# Interface variants of a minibinder against CbpM

The target is the chaperone modulatory protein CbpM from Paracoccaceae.

Target sequence: MATWYSETEVVARVEGLTVTRLRAYVATHTLEPEEHEGRLAFREADLARARLLAELSSDFELDEDAAAMVVSLIDQIHGLRRRLRSLGAALSEEPEEIRARIGARLRD

Starting minibinder sequence: GMLRLLRRAIEEAERNKAEYEAELKEIEESGDKDMAYIARVILGKLHALDLLKVSIFYTDDKIKEANQ

This is the structural model for those sequences.
């Protein structure tokens, strides 16, 4: 079962985060929570992302744009990792002929 | 802080590296040479991504030190 957090619960769990700052992250699409019955709903990944943003912004005095850029880069890295793992798993299940053709293309 | 993020990224990269080496060893022992080659490429890229994450946190830390 997926756990969902309200705005208040996120703010309570992230040191130094205010509702105003959290709403700014949503407005700039730095965070993209779902909306359930007109209220923002945050997943665990959103909570982790908010913690990272708060740490980058307050501990190191990065401006919000710089902190958002770092978080975006980290998200892209995680996405690429997931896609590479999926590709590896899929290839391991293919016939040997397919793997041989793909291996040959990677060498070129 | 940033030092904590950097340390966590380094530890994660080290853990993942050990897993990649074990996975590659199993594939090499299976005798599937084409999968071994493909896995080496994929796992190498995964390692590069782990190191990129470390580099991001390391660079931010150095920028803060330089601005102090």
């Amino acid at each position: 079962m997926a756990t969902w957090y309200s705005e208040t619960e996120v703010v309570a769990r992230v040191e130094g985060l205010t509702v105003t700052r959290l709403r700014a992250y949503v407005a700039t699409h730095t965070l993209e929570p779902e909306e359930h019955e007109g209220r923002l709903a945050f997943r665990e990944a959103d909570l982790a992302r908010a913690r990272l943003l708060a740490e980058l912004s307050s501990d190191f005095e990065l401006d919000e744009d710089a902190a958002a850029m770092v978080v975006s880069l980290i998200d892209q890295i995680h996405g690429l990792r997931r896609r590479l793992r999926s590709l590896g798993a899929a290839l391991s299940e293919e016939p040997e002929e397919i793997r041989a053709r793909i291996g040959a293309r990677l060498r070129d | 802080g940033m030092l904590r993020l950097l340390r966590r990224a380094i530890e994660e990269a080290e853990r993942n590296k050990a897993e990649y080496e074990a996975e590659l060893k199993e594939i090499e022992e299976s005798g599937d040479k084409d999968m071994a080659y493909i896995a080496r490429v994929i796992l190498g890229k995964l390692h590069a991504l782990d190191l990129l994450k470390v580099s991001i946190f390391y660079t931010d830390d150095k920028i803060k030190e330089a601005n102090q």

All structures and binding outcomes described here are computed predictions, and none comes from an experiment.

## Trial 1

Together, p.Glu23Pro, p.Asp32Leu and p.Leu52Ile are predicted to impair binding severely relative to the starting design, which remains the baseline. There, binder Glu23 and Asp32 form salt bridges with target Arg85 and Arg99, respectively, and binder Leu52 rests against target Ile77. The variant cannot be placed reliably, but lost charge pairing and a proline in the first helix are plausible causes.

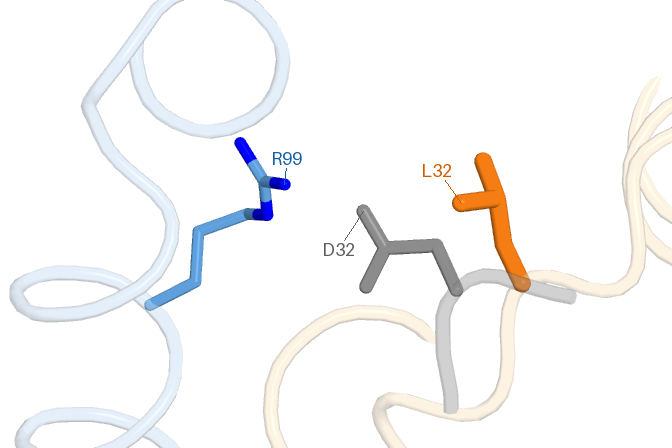
The p.Asp32Leu swap overlaid on the baseline pose, with the old side chain gray, the new one orange and target Arg99 blue. Each close-up shows one of several predicted models, with close polar atoms joined by dashes; a bond that most other predictions lack is treated as absent in the text.

## Trial 2

With p.Leu3Lys and p.Leu52Ser, predicted binding is much weaker. Binder Leu3, in the N-terminal loop, only grazes target Phe60, whereas binder Leu52 covers target Ile77. Serine may be too small and polar for that role, although no dependable model shows the new contacts.

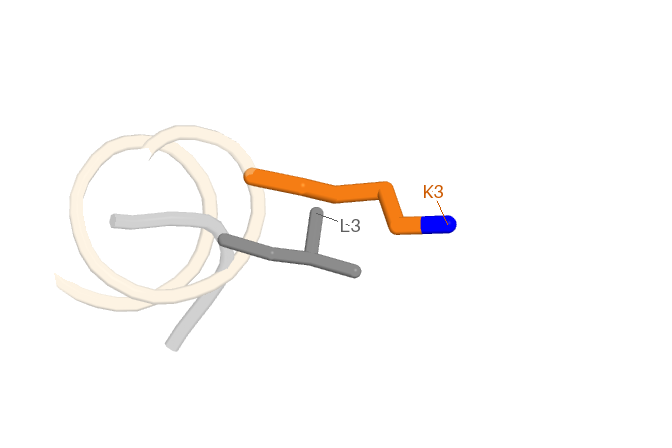
The binder site of p.Leu3Lys, with no target residue near enough to draw.

## Trial 3

The swaps p.Asp34Tyr and p.Leu49Ile give a far poorer predicted binder. In the baseline's second helix, Asp34 meets target Arg99 and Ala100, and Leu49 meets target Leu80 and Arg81. Tyrosine removes a like charge near target Glu96, but its bulk or isoleucine's branching may fit badly. The new arrangement is uncertain.

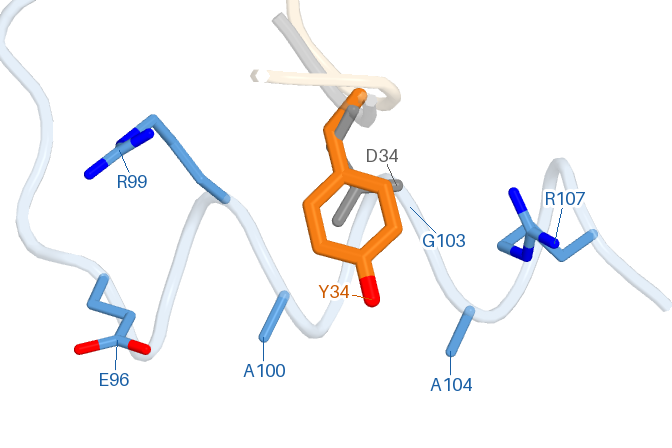
The p.Asp34Tyr swap among target Glu96, Arg99, Ala100 and Arg107.

## Trial 4

Combining p.Glu23Asp, p.Asp32Ile and p.Asp61Ser is predicted to destabilize the complex greatly. No trustworthy placement emerges. The shorter binder Asp23 might not reach target Arg85, and Ile32 in the binder's loop cannot form a salt bridge with target Arg99. Binder Asp61 has only a marginal contact to lose, with target Phe60.

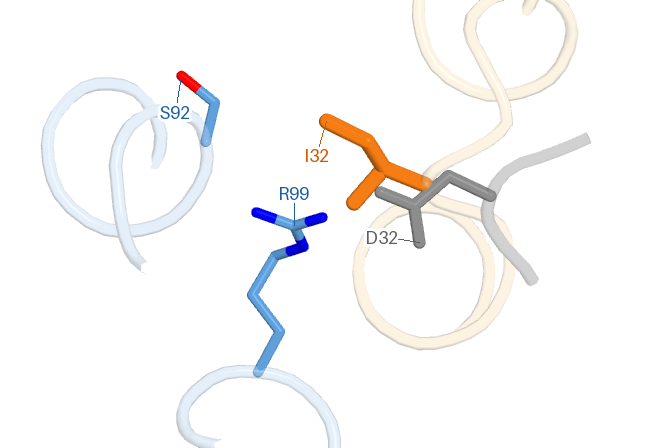
The p.Asp32Ile swap overlaid on the baseline pose, beside target Ser92 and Arg99.

## Trial 5

After p.Arg4Val, p.Leu46Tyr and p.Lys53Arg, predicted binding is far weaker. In the baseline, Arg4 brushes target Glu55, Leu46 sits among target Arg81, Leu84 and Arg85, and Lys53 hydrogen-bonds to target His78. A tyrosine ring could crowd the leucine's site, though the variant's geometry is unresolved.

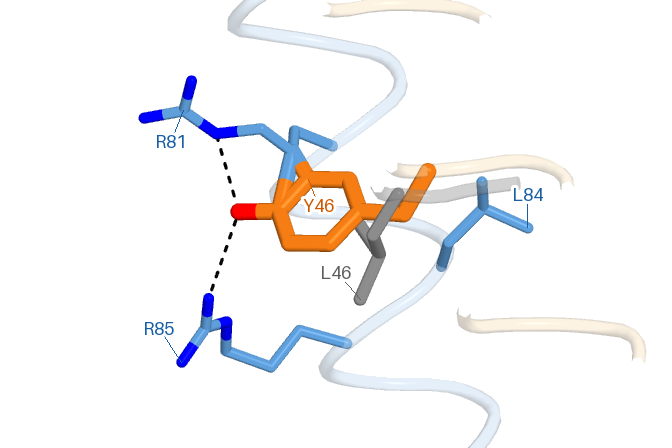
The p.Leu46Tyr swap facing target Arg81, Leu84 and Arg85.

## Trial 6

The set p.Gly1Met, p.Met35Leu and p.Leu46Glu is predicted to impair binding sharply. Binder Gly1 is peripheral, while Met35 lies against target Ser92 and Arg99. Burying a glutamate beside target Leu84 would probably be costly, but there is no reliable structure to confirm this.

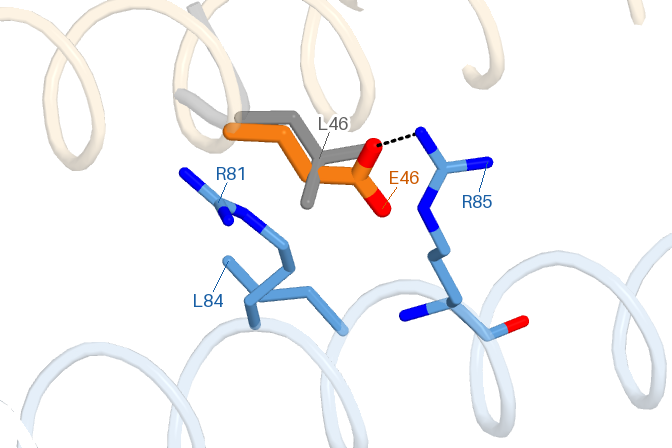
Target Arg81, Leu84 and Arg85 around the p.Leu46Glu swap.

## Trial 7

The variant carrying p.Met2Leu, p.Met35Phe and p.Tyr37Asp is a much poorer predicted binder. Baseline Met2 contacts target Leu56 and Phe60, Met35 contacts target Ser92 and Arg99, and Tyr37 contacts target Gly103 and Arg107. Disturbing these patches together may cost too much packing, although the new contacts cannot be assigned.

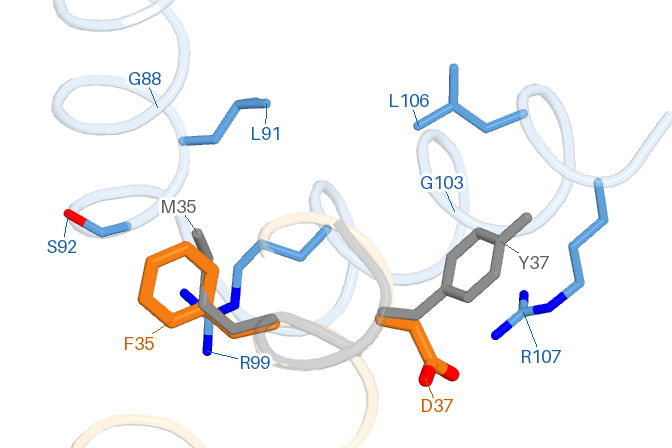
The p.Met35Phe and p.Tyr37Asp swaps overlaid on the baseline pose, near target Ser92, Arg99, Gly103 and Arg107.

## Trial 8

Introducing p.Asn16Glu, p.Asp50Glu and p.Lys53Arg makes predicted binding much weaker. In the baseline, Asn16 skims target Arg81, Asp50 forms a salt bridge with it, and Lys53 lies along target Ile74. The latter two swaps preserve charge, so length or shape may matter, but the modelled complex is too uncertain to say.

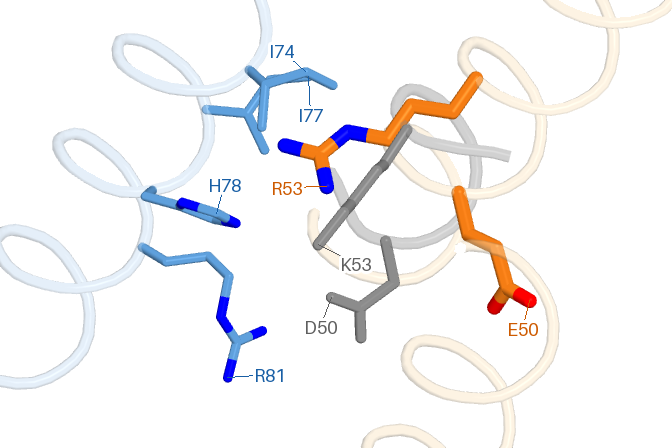
The p.Lys53Arg and p.Asp50Glu swaps with target Ile74, Ile77, His78 and Arg81.

## Trial 9

Together, p.Ala39Met and p.Asp60Leu are predicted to improve binding greatly. Binder Asp60, late in the second helix, hardly reaches target Val70, whereas Leu60 nestles against target Phe60, Leu62 and Val70. Binder Met39 adds only a glancing contact with target Gly88. Replacing a charge with a nonpolar group at a hydrophobic patch is the likely explanation, although neither swap is tested alone. Both enter the baseline.

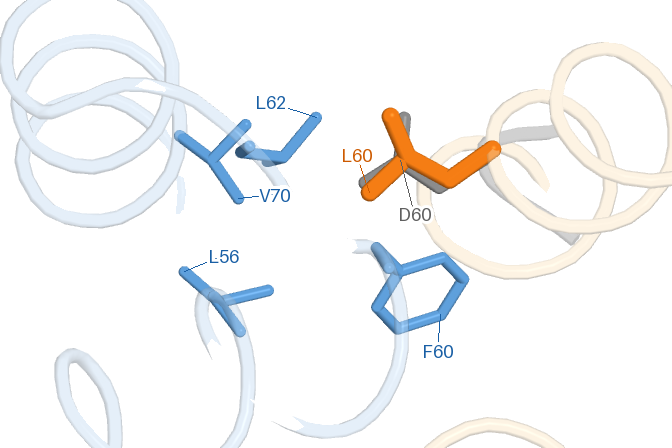
The p.Asp60Leu swap beside target Leu56, Phe60, Leu62 and Val70.

## Trial 10

With p.Arg4Thr, p.Arg8Lys and p.Met35Ile, predicted binding is weaker than for the new baseline. Binder Thr4 loses the salt bridge that Arg4 makes with target Asp59. Binder Lys8 still pairs with target Glu55, and Ile35 still meets target Ser92 and Arg99. The missing bridge may contribute, as may binder Ile42's lost contact with target Leu87.

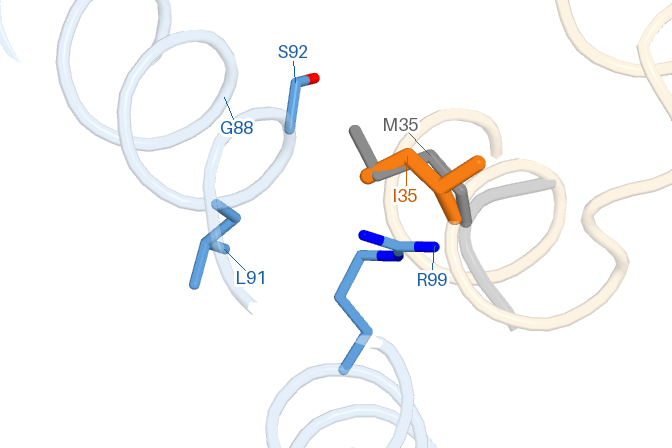
The p.Met35Ile swap among target Gly88, Leu91, Ser92 and Arg99.

## Trial 11

The pair p.Tyr37Phe and p.Ile56Glu is predicted to destabilize the complex. Binder Phe37 keeps tyrosine's contact with target Arg107 and adds target Gly103 and Leu106. However, binder Glu56 largely gives up isoleucine's hold on target Leu73, and the neighbouring Phe57 loses target Ile74. A charge on this nonpolar stretch probably outweighs the added packing.

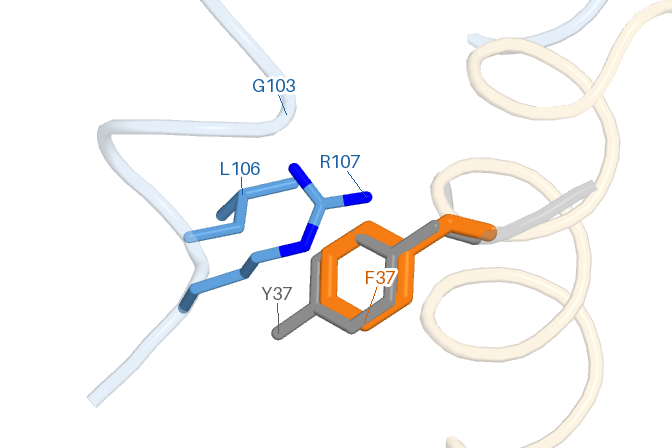
The p.Tyr37Phe swap next to target Gly103, Leu106 and Arg107.

## Trial 12

Combining p.Leu5Lys, p.Glu23Gln and p.Leu52Gly yields a poorer predicted binder. Leu5, in the binder's first helix, contacts target Leu52, Glu55, Leu56 and Phe60. Lysine loses the last two and pairs with Glu55, while binder Arg4 and Arg8 lose their salt bridges. Binder Gln23 no longer holds target Arg85, and Gly52 scarcely reaches target Ile77. Any of these losses could contribute.

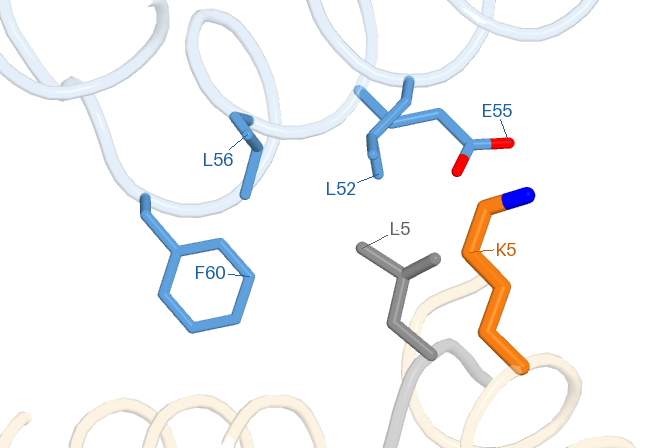
The p.Leu5Lys swap with target Leu52, Glu55, Leu56 and Phe60.

## Trial 13

The swaps p.Leu5His and p.Met39Tyr are predicted to impair binding. Binder His5 hydrogen-bonds to target Glu55 but, like lysine, loses target Leu56 and Phe60, and binder Arg8 again loses its salt bridge. Binder residue 39 stays marginal, now brushing target Arg85 instead of Gly88. The pattern suggests that a polar bond at position 5 cannot replace leucine's hydrophobic contacts.

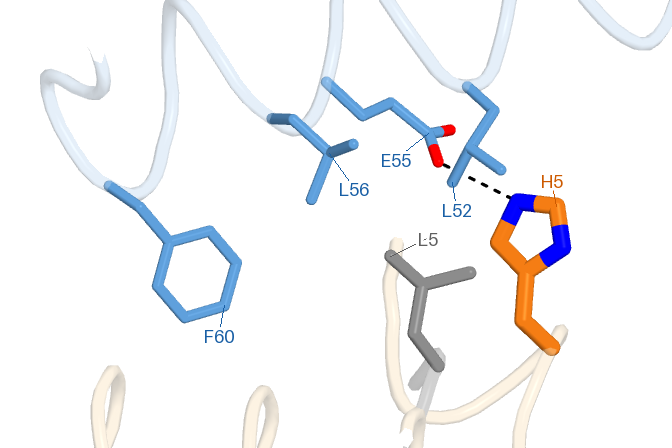
Target Leu52, Glu55, Leu56 and Phe60 around the p.Leu5His swap.

## Trial 14

After p.Glu23Gln, p.Tyr37Asp and p.Leu46Gln, predicted binding is essentially unchanged, and the baseline stands. Binder Gln23 forfeits the salt bridge to target Arg85, while Asp37 gains one to target Arg107. Binder Gln46 loses leucine's contact with Arg85 but keeps target Leu84 and hydrogen-bonds to the backbone of target Arg81. Gains and losses may cancel.

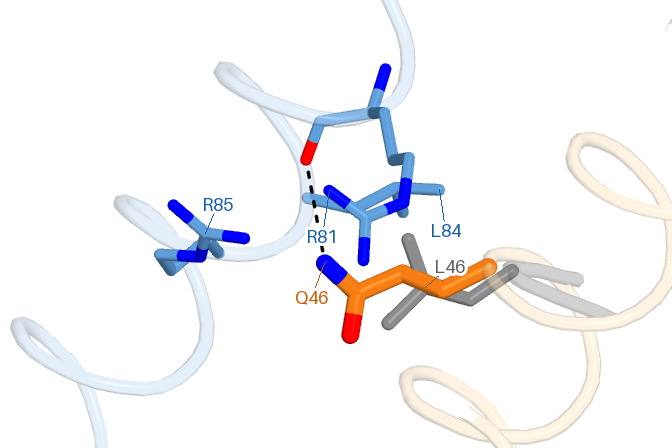
The p.Leu46Gln swap beside target Arg81, Leu84 and Arg85.

## Trial 15

The variant carrying p.Leu3Ser, p.Tyr37Asp and p.Asp61Gln is a better predicted binder and becomes the baseline. Binder Asp37 again adds a salt bridge where tyrosine only rests against target Arg107. Binder Ser3 contacts target Asp59 as well as Phe60, while Gln61, like aspartate, merely grazes Phe60. Binder Ile38 trades target Gly103 for Leu91 and Leu106. Charge pairing and better packing may both help, but no swap is isolated.

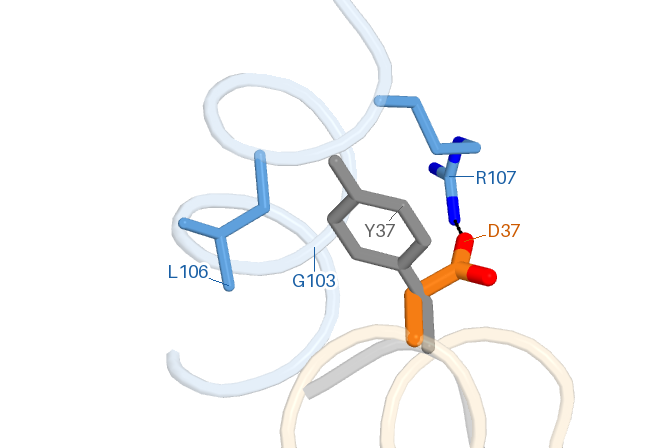
The p.Tyr37Asp swap with target Gly103, Leu106 and Arg107.

## Trial 16

Introducing p.Leu52Met and p.Gln61Ala leaves predicted binding about the same, and neither swap is kept. Binder Met52 touches target Ile77 more lightly than leucine does, and Ala61 remains at the fringe of target Phe60. The looser contact has no evident cost, perhaps because methionine is still large and nonpolar.

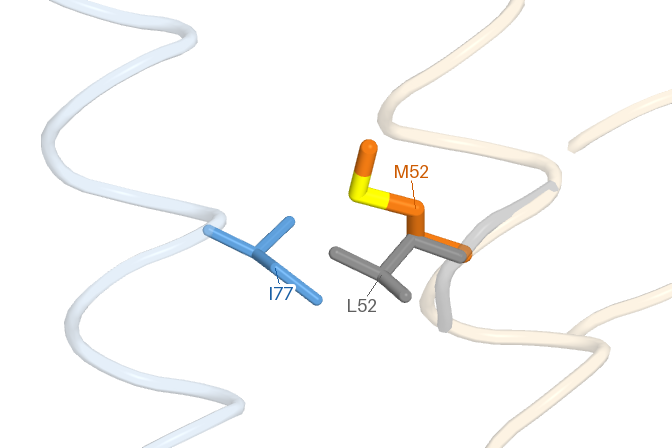
The binder's p.Leu52Met swap next to target Ile77.

## What the target favours

The best design is a far better predicted binder than the start and carries p.Leu3Ser, p.Tyr37Asp, p.Ala39Met, p.Asp60Leu and p.Asp61Gln.

Final sequence: GMSRLLRRAIEEAERNKAEYEAELKEIEESGDKDMADIMRVILGKLHALDLLKVSIFYTLQKIKEANQ

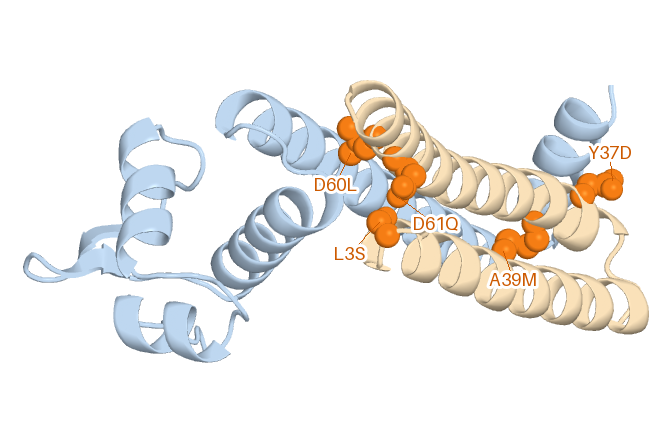
The final complex, with the target pale blue, the binder pale orange and side chains that differ from the start as orange spheres.

The predictions favour a nonpolar stripe along the binder's second helix. Ile38, Val41, Ile42, Leu46, Leu49, Leu52, Ile56 and Phe57 cover target leucines and isoleucines, and Leu60 extends the stripe to target Phe60, Leu62 and Val70. Binder Leu5 adds hydrophobic contact from the first helix.

Around this stripe, the models favour complementary charges. Binder Arg4 and Arg8 face target Asp59 and Glu55, while binder Glu23, Asp32, Asp37 and Asp50 face target Arg85, Arg99, Arg107 and Arg81, respectively.

The predictions argue against polar or charged side chains at binder position 5, acids at 56 and 60, very small residues at 52, nonpolar residues at 32, and tyrosine or glutamate at 46. Because every trial combines swaps, these preferences are inferences and depend on context: p.Tyr37Asp appears in variants with much weaker, unchanged and stronger predicted binding.